Interviewer: The target is thiol peroxidase from Chlorobaculum tepidum: MIMATITLKGNSIHTAGELPAVGSQLPAFTLVKSDLSEVSPADFAGKKLVLNIFPSLDTAVCAASVRRFNKEAGERGDAVVLCISADLPFAQGRFCTTEGLDNVVPLSVYRSPEFGLDYGLTITDGPLKGLLSRAVIVTDASGKVLYAEQVPEIVQEPDYDKALAALA

The starting design is a 71-residue minibinder: PQYVLNDLDRVEAKLERAERMRDLGPYWIMLGFALDDLEFIRKEMREEGIDAEREYERVRRRYEELVEARR

Predicted complex (target, then binder):
């Protein structure tokens, strides 16, 4: 059994495991879009993927990450940005509409608790228990992981430059 | 720009929720999240040259009032 340790404002909290390794095939998922339909990696075949993963859209850091990837990666014709959280599809849809964000795909894990377990992302203790930790995963068009970042302090932004460089 | 105002609205909602909390543990946790957001928003305003000072200060003052109320 492997748990990973991250921090929340400097205090240790734990996740369910480690992220998929660079060079590995992205684990399967079935997640829920804002219109309540389901998607899997096959629905994005032939595209590079950016999995922008975070606790909730209702924090400034999470919101900023969605805006940043919407602009920097979402406008690329060869990539799809998936913004993944435990927020319900309704809230994710309202957020994207309110922010005018047309180039990201918000996905909810609410039907699929295994996502956080399979990806080692579920926070297992502390006040954010049950939410996803902050992480960024980038894949090539075949689903091979090119970049995987577990953000070590949940309130810090991910390394956008490294993530975006992996799309090159 | 509108996204800063949206971010501040979300902070204000956190503060309103914290105000209704009976248990001081969750109260201080929620105020901590609100402060993190405020500091991040301030940083963004500075870096992007965004003028939302009036709105920022109104929400910041509300945060300060809640901290003082439970001292």
């Amino acid at each position: 059994m492997i748990m990973a340790t991250i921090t929340l404002k400097g205090n240790s909290i734990h996740t369910a495991g480690e992220l998929p390794a660079v060079g590995s095939q992205l684990p399967a998922f079935t997640l829920v879009k804002s219109d309540l339909s389901e998607v899997s990696p096959a629905d994005f075949a032939g595209k590079k993927l950016v999995l922008n993963i975070f606790p909730s859209l209702d924090t400034a850091v999470c919101a900023a990450s969605v805006r940043r990837f919407n602009k920097e990666a979402g406008e690329r014709g060869d990539a799809v940005v998936l913004c993944i959280s435990a927020d319900l599809p309704f809230a994710q849809g309202r957020f994207c509409t309110t922010e005018g964000l047309d180039n990201v795909v918000p996905l909810s894990v609410y039907r699929s608790p295994e996502f956080g377990l399979d990806y080692g992302l579920t926070i297992t203790d502390g006040p954010l228990k049950g939410l996803l930790s902050r992480a960024v995963i980038v894949t090539d068009a075949s689903g091979k992981v090119l970049y995987a970042e577990q953000v070590p302090e949940i309130v810090q932004e991910p390394d956008y430059d490294k993530a975006l460089a992996a799309l090159a | 720009p509108q996204y800063v105002l949206n971010d501040l609205d979300r902070v204000e909602a956190k503060l309103e929720r914290a105000e209704r909390m009976r248990d001081l543990g969750p109260y201080w946790i929620m105020l901590g999240f609100a402060l993190d957001d405020l500091e991040f928003i301030r940083k963004e305003m500075r870096e992007e040259g965004i003028d939302a000072e009036r709105e920022y200060e109104r929400v910041r003052r509300r945060y300060e009032e809640l901290v003082e109320a439970r001292r």

Where do they meet?

Designer: The binder's first two helices cover target residues Asp58 to Arg67, also reaching Leu8, Lys9, Phe95, Glu99, Pro127, Leu128 and Glu157. Charged groups surround a small nonpolar patch at Ala60, Val61 and Ala64. All structures and binding outcomes here are computer predictions, not measurements.

Interviewer: Binder Ile29, on helix 2, rests against target Pro127. What does I29A do?

Designer: It scores level with the parent sequence, our running best, so it isn't kept. Alanine only grazes Pro127, but binder Phe33 now meets that proline and binder Asp36 reaches target Val155, perhaps compensating.

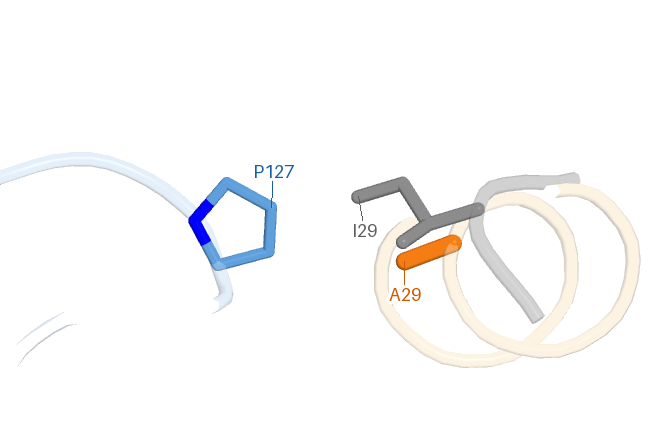
I29A beside target Pro127, with the old side chain gray, the new one orange and target residues blue. Only one of the repeated predictions is pictured each time, with dashes for its possible hydrogen bonds; a bond that most other predictions lack is treated as absent in the text.

Interviewer: And I29V, at that same proline contact?

Designer: That is expected to be a weaker binder. Valine also just brushes Pro127. Binder Lys14 and Arg17 gain salt bridges to target Asp58, but binder Gly32 and Phe33 lose target Lys9 and Leu8, respectively. Since alanine is tolerated, size alone can't explain it.

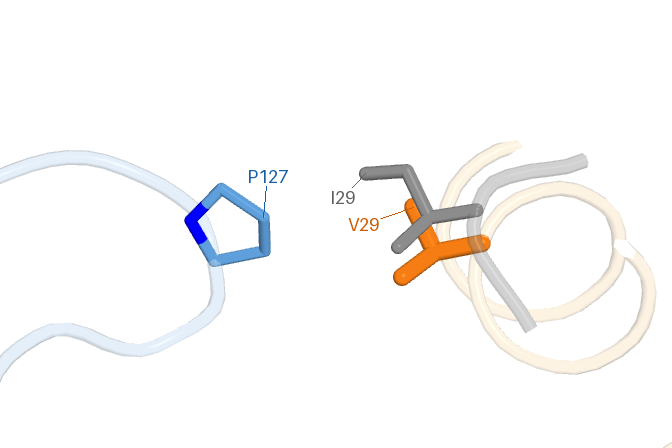
I29V beside target Pro127.

Interviewer: On helix 2, Asp37 touches target Thr59 and hydrogen-bonds to Ala60's backbone, while binder Lys43 pairs with target Glu157. What about D37L/K43N?

Designer: It scores far below the parent sequence, and the binder can't be placed reliably. Leucine's side chain cannot hydrogen-bond and asparagine cannot form a salt bridge; either loss could matter.

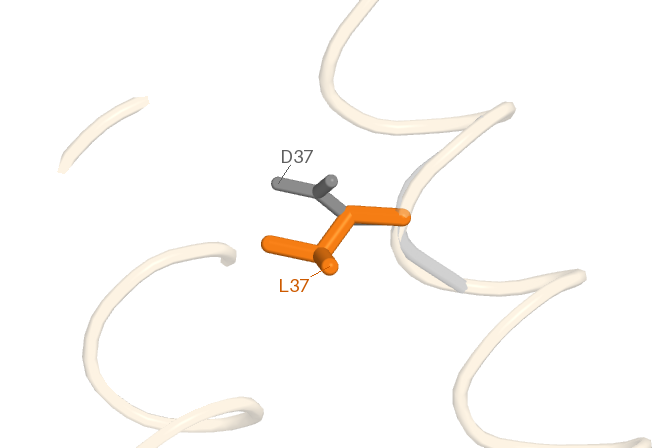
D37L, with the old binder laid onto the new pose and no target residue near enough to draw.

Interviewer: Tyr3, on helix 1, lies against target Arg67. How does Y3H fare?

Designer: The prediction is essentially unchanged, so the parent sequence stays. Histidine still meets Arg67, suggesting a smaller ring suffices, while contacts around target Lys9 rearrange.

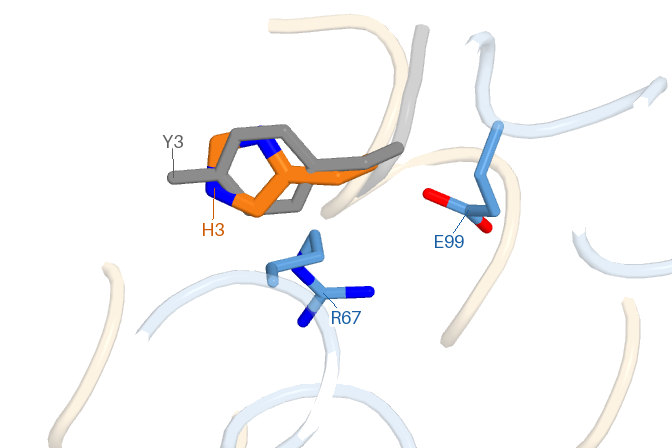
Y3H with target Arg67 and Glu99.

Interviewer: Binder Asp37 holds target Thr59 and Ala60, and Phe40, a helical turn along, covers target Ala60, Val61, Ala64 and Glu157. What happens with D37T/F40W?

Designer: A much weaker binder is expected, with no trustworthy placement. Threonine may be too short for the backbone hydrogen bond, or tryptophan too bulky for the patch. The trial doesn't separate them.

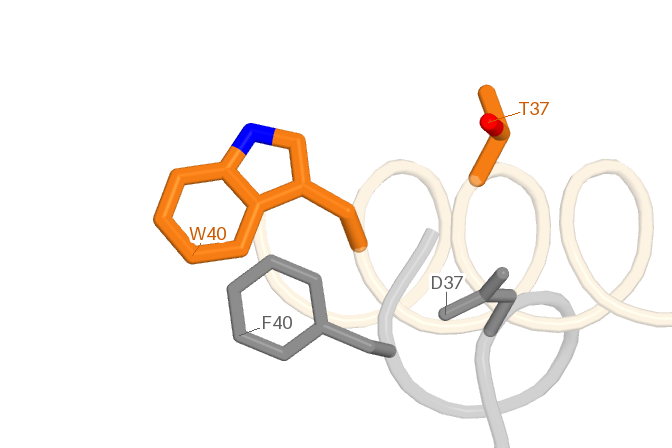
D37T/F40W, with the old binder laid onto the new pose and no target residue within drawing range.

Interviewer: Binder Asn6 hydrogen-bonds to target Glu99, while binder Asp7 and Asp36 form salt bridges with target Arg67 and Lys9. What of N6S/D7Y/D36E?

Designer: This scores below the parent sequence, and its docking is uncertain. Removing one charge and altering the reach of two polar side chains could disrupt those pairings, but no single change can be blamed.

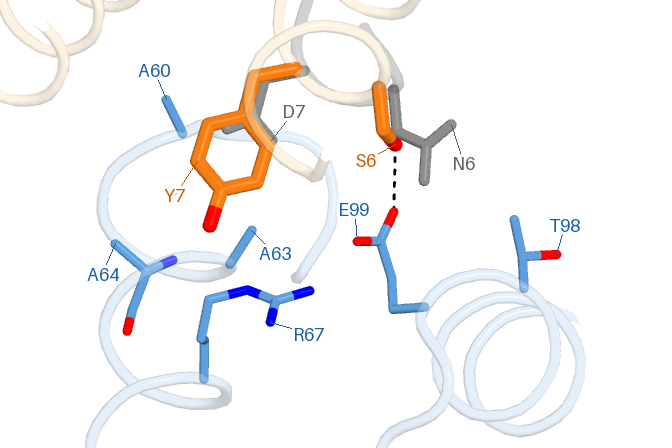
N6S/D7Y with target Ala60, Ala63, Ala64, Arg67, Thr98 and Glu99.

Interviewer: D7F/G32E/K43R alters the partners of target Arg67 and Glu157, plus binder Gly32, whose backbone hydrogen-bonds to target Lys9. The result?

Designer: Weaker predicted binding, again without a dependable pose. Both trials replacing Asp7 with a ring fall back, hinting that its charge matters, though glutamate might also crowd the space glycine leaves.

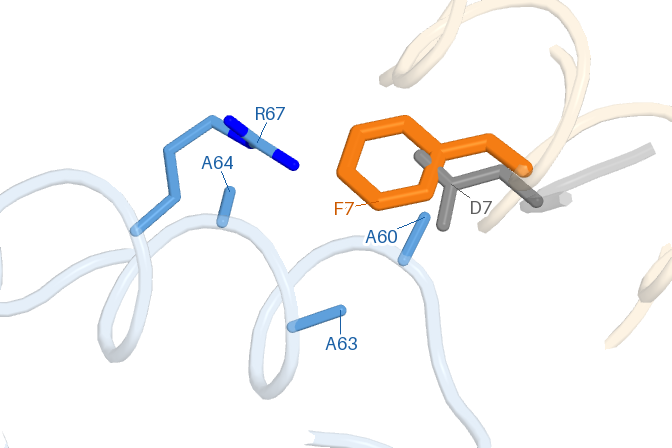
D7F with target Ala60, Ala63, Ala64 and Arg67.

Interviewer: Glu44, on helix 2, forms a salt bridge with target Arg67. What does E44L do?

Designer: It is expected to be a stronger binder and becomes the parent sequence. Leucine only skims Arg67, and binder Asn6 settles against target Glu99. Those contacts hardly explain the gain. Perhaps binder Asp7 already satisfies the arginine, and leucine suits both the helix and the nearby nonpolar patch.

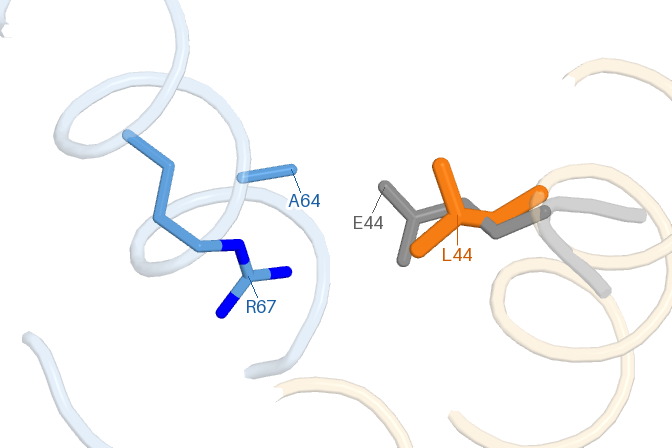
E44L with target Ala64 and Arg67.

Interviewer: Back at binder Tyr3, against target Arg67, what about Y3F?

Designer: It ties with the parent sequence and is set aside. Phenylalanine keeps the contact, so the hydroxyl seems dispensable.

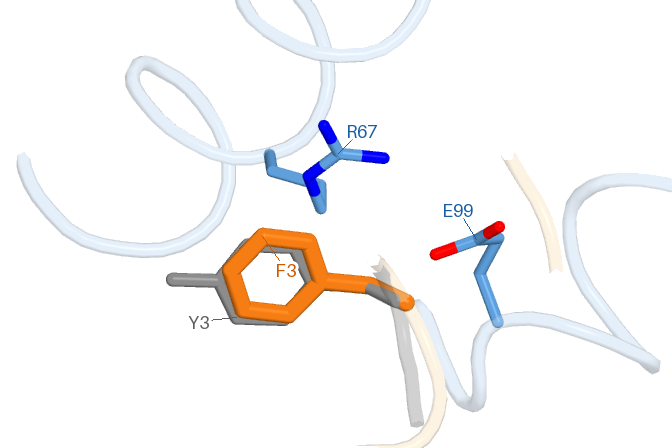
Y3F with target Arg67 and Glu99.

Interviewer: And F40Q, replacing the ring over target Ala60, Val61, Ala64 and Glu157?

Designer: That scores below the parent sequence. Glutamine adds a hydrogen bond to Glu157 but loses Ala64, and binder Ile41 leaves target Ala60. New polar contacts, here and on helix 1, apparently don't repay the lost nonpolar cover.

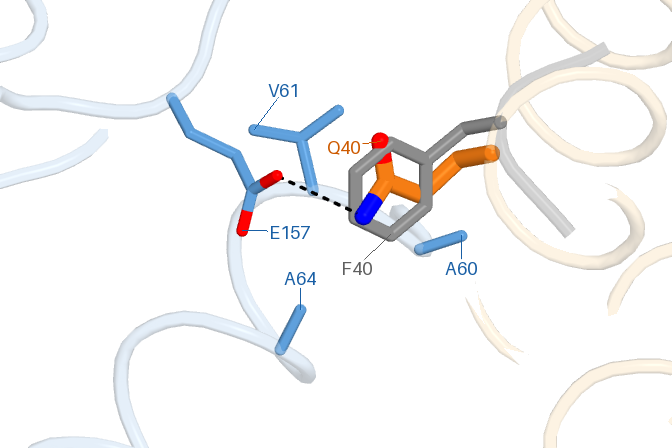
F40Q with target Ala60, Val61, Ala64 and Glu157.

Interviewer: Y3H/D9R changes the ring beside target Arg67 and a helix 1 aspartate with no lasting target contact. How does it do?

Designer: It scores above the parent sequence, and both changes carry forward. His3 keeps the Arg67 contact, while Arg9 finds no regular partner on the target. Y3H alone is neutral in the starting design, which suggests a role for Arg9, perhaps through overall charge, but D9R is never tested alone.

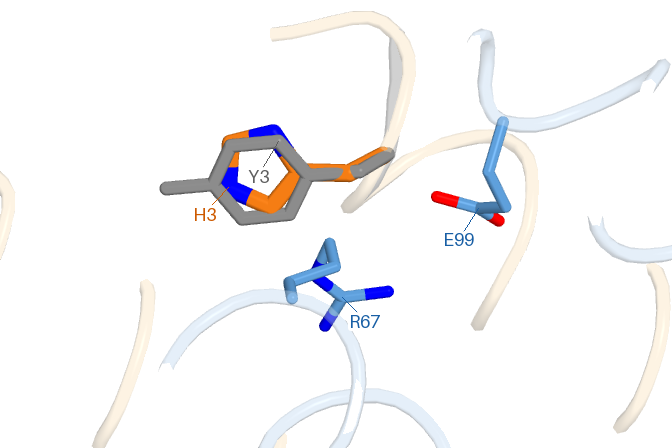
Y3H beside target Arg67 and Glu99.

Interviewer: Ala18 on helix 1, and Leu24 and Gly25 on helix 2, don't consistently touch the target. What comes of A18V/L24P/G25D?

Designer: A stronger binder is expected, making this the new parent sequence. The replacements don't engage the target either, so contacts offer no explanation. Proline and aspartate often suit the start of a helix and might steady helix 2, but the credit belongs to the set.

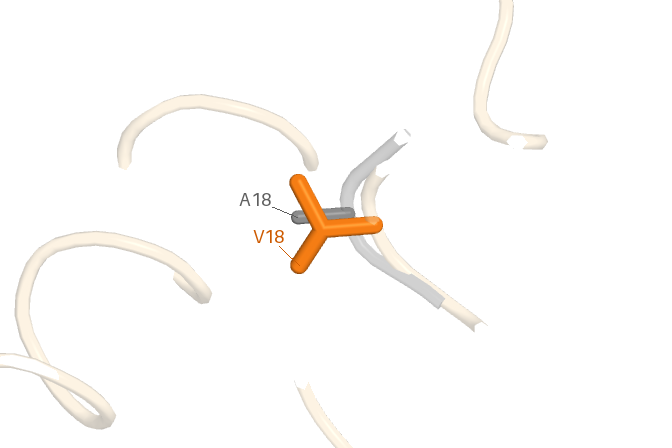
A18V, with no target residue close enough to draw.

Interviewer: What about I29M, where the binder's isoleucine meets target Pro127?

Designer: It scores about the same, and isoleucine stays. Methionine preserves the proline contact, while binder Asp37 slips off target Thr59. The longer side chain seems to add nothing.

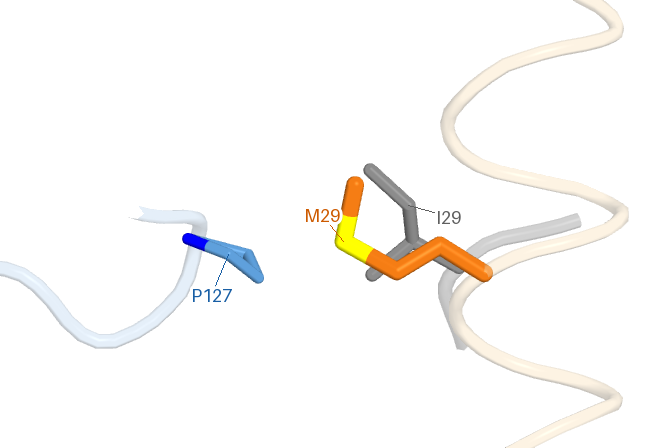
I29M beside target Pro127.

Interviewer: E12L/W28F/Y56F changes one residue in each binder helix, none in persistent contact with the target. What follows?

Designer: Predicted binding holds steady, and the changes aren't adopted. The new residues also lack target partners, which may explain the tolerance, although binder Phe33 picks up target Lys9.

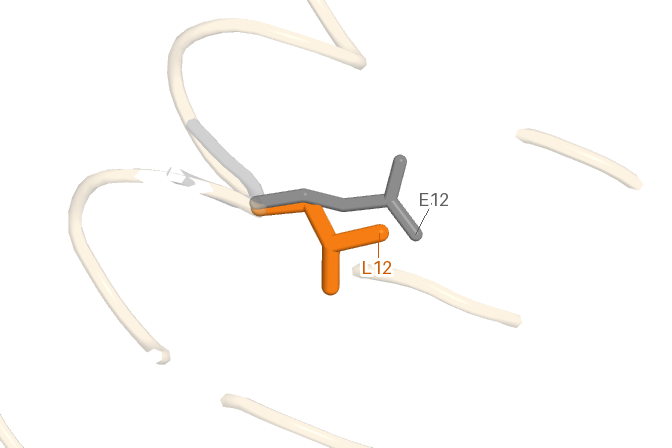
E12L, with no target residue near enough to show.

Interviewer: Which design is best overall?

Designer: The one carrying Y3H/D9R/A18V/L24P/G25D/E44L: PQHVLNDLRRVEAKLERVERMRDPDPYWIMLGFALDDLEFIRKLMREEGIDAEREYERVRRRYEELVEARR

It scores far above the start, with moderate confidence in its predicted interface.

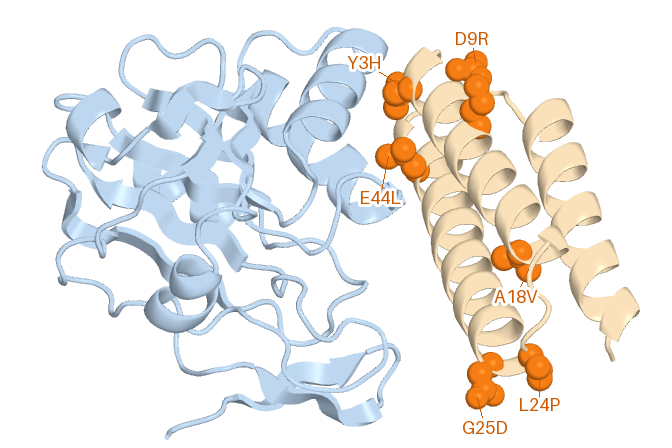
The final complex, with the target pale blue, the binder pale orange and side chains that differ from the start as orange spheres.

Interviewer: What does this target want from a binder?

Designer: The predictions favor phenylalanine at binder position 40 over target Ala60, Val61 and Ala64, with Ile41 alongside it and binder Phe33 against target Leu8 and Leu128. The best design also keeps Asp37 on the target's Ala60 backbone, amid complementary charges: binder Asp7, Arg10, Arg17, Asp36 and Lys43 pair with target Arg67, Glu99, Asp58, Lys9 and Glu157, respectively. Of these binder residues, only Phe40 is tested alone.

Position 44 prefers leucine to glutamate despite the lost salt bridge. Position 3 accepts every ring tried, and changes outside the interface can help. The predictions argue against glutamine at 40, valine at 29, and combinations that replace Asp7 or Asp37 along with other interface residues.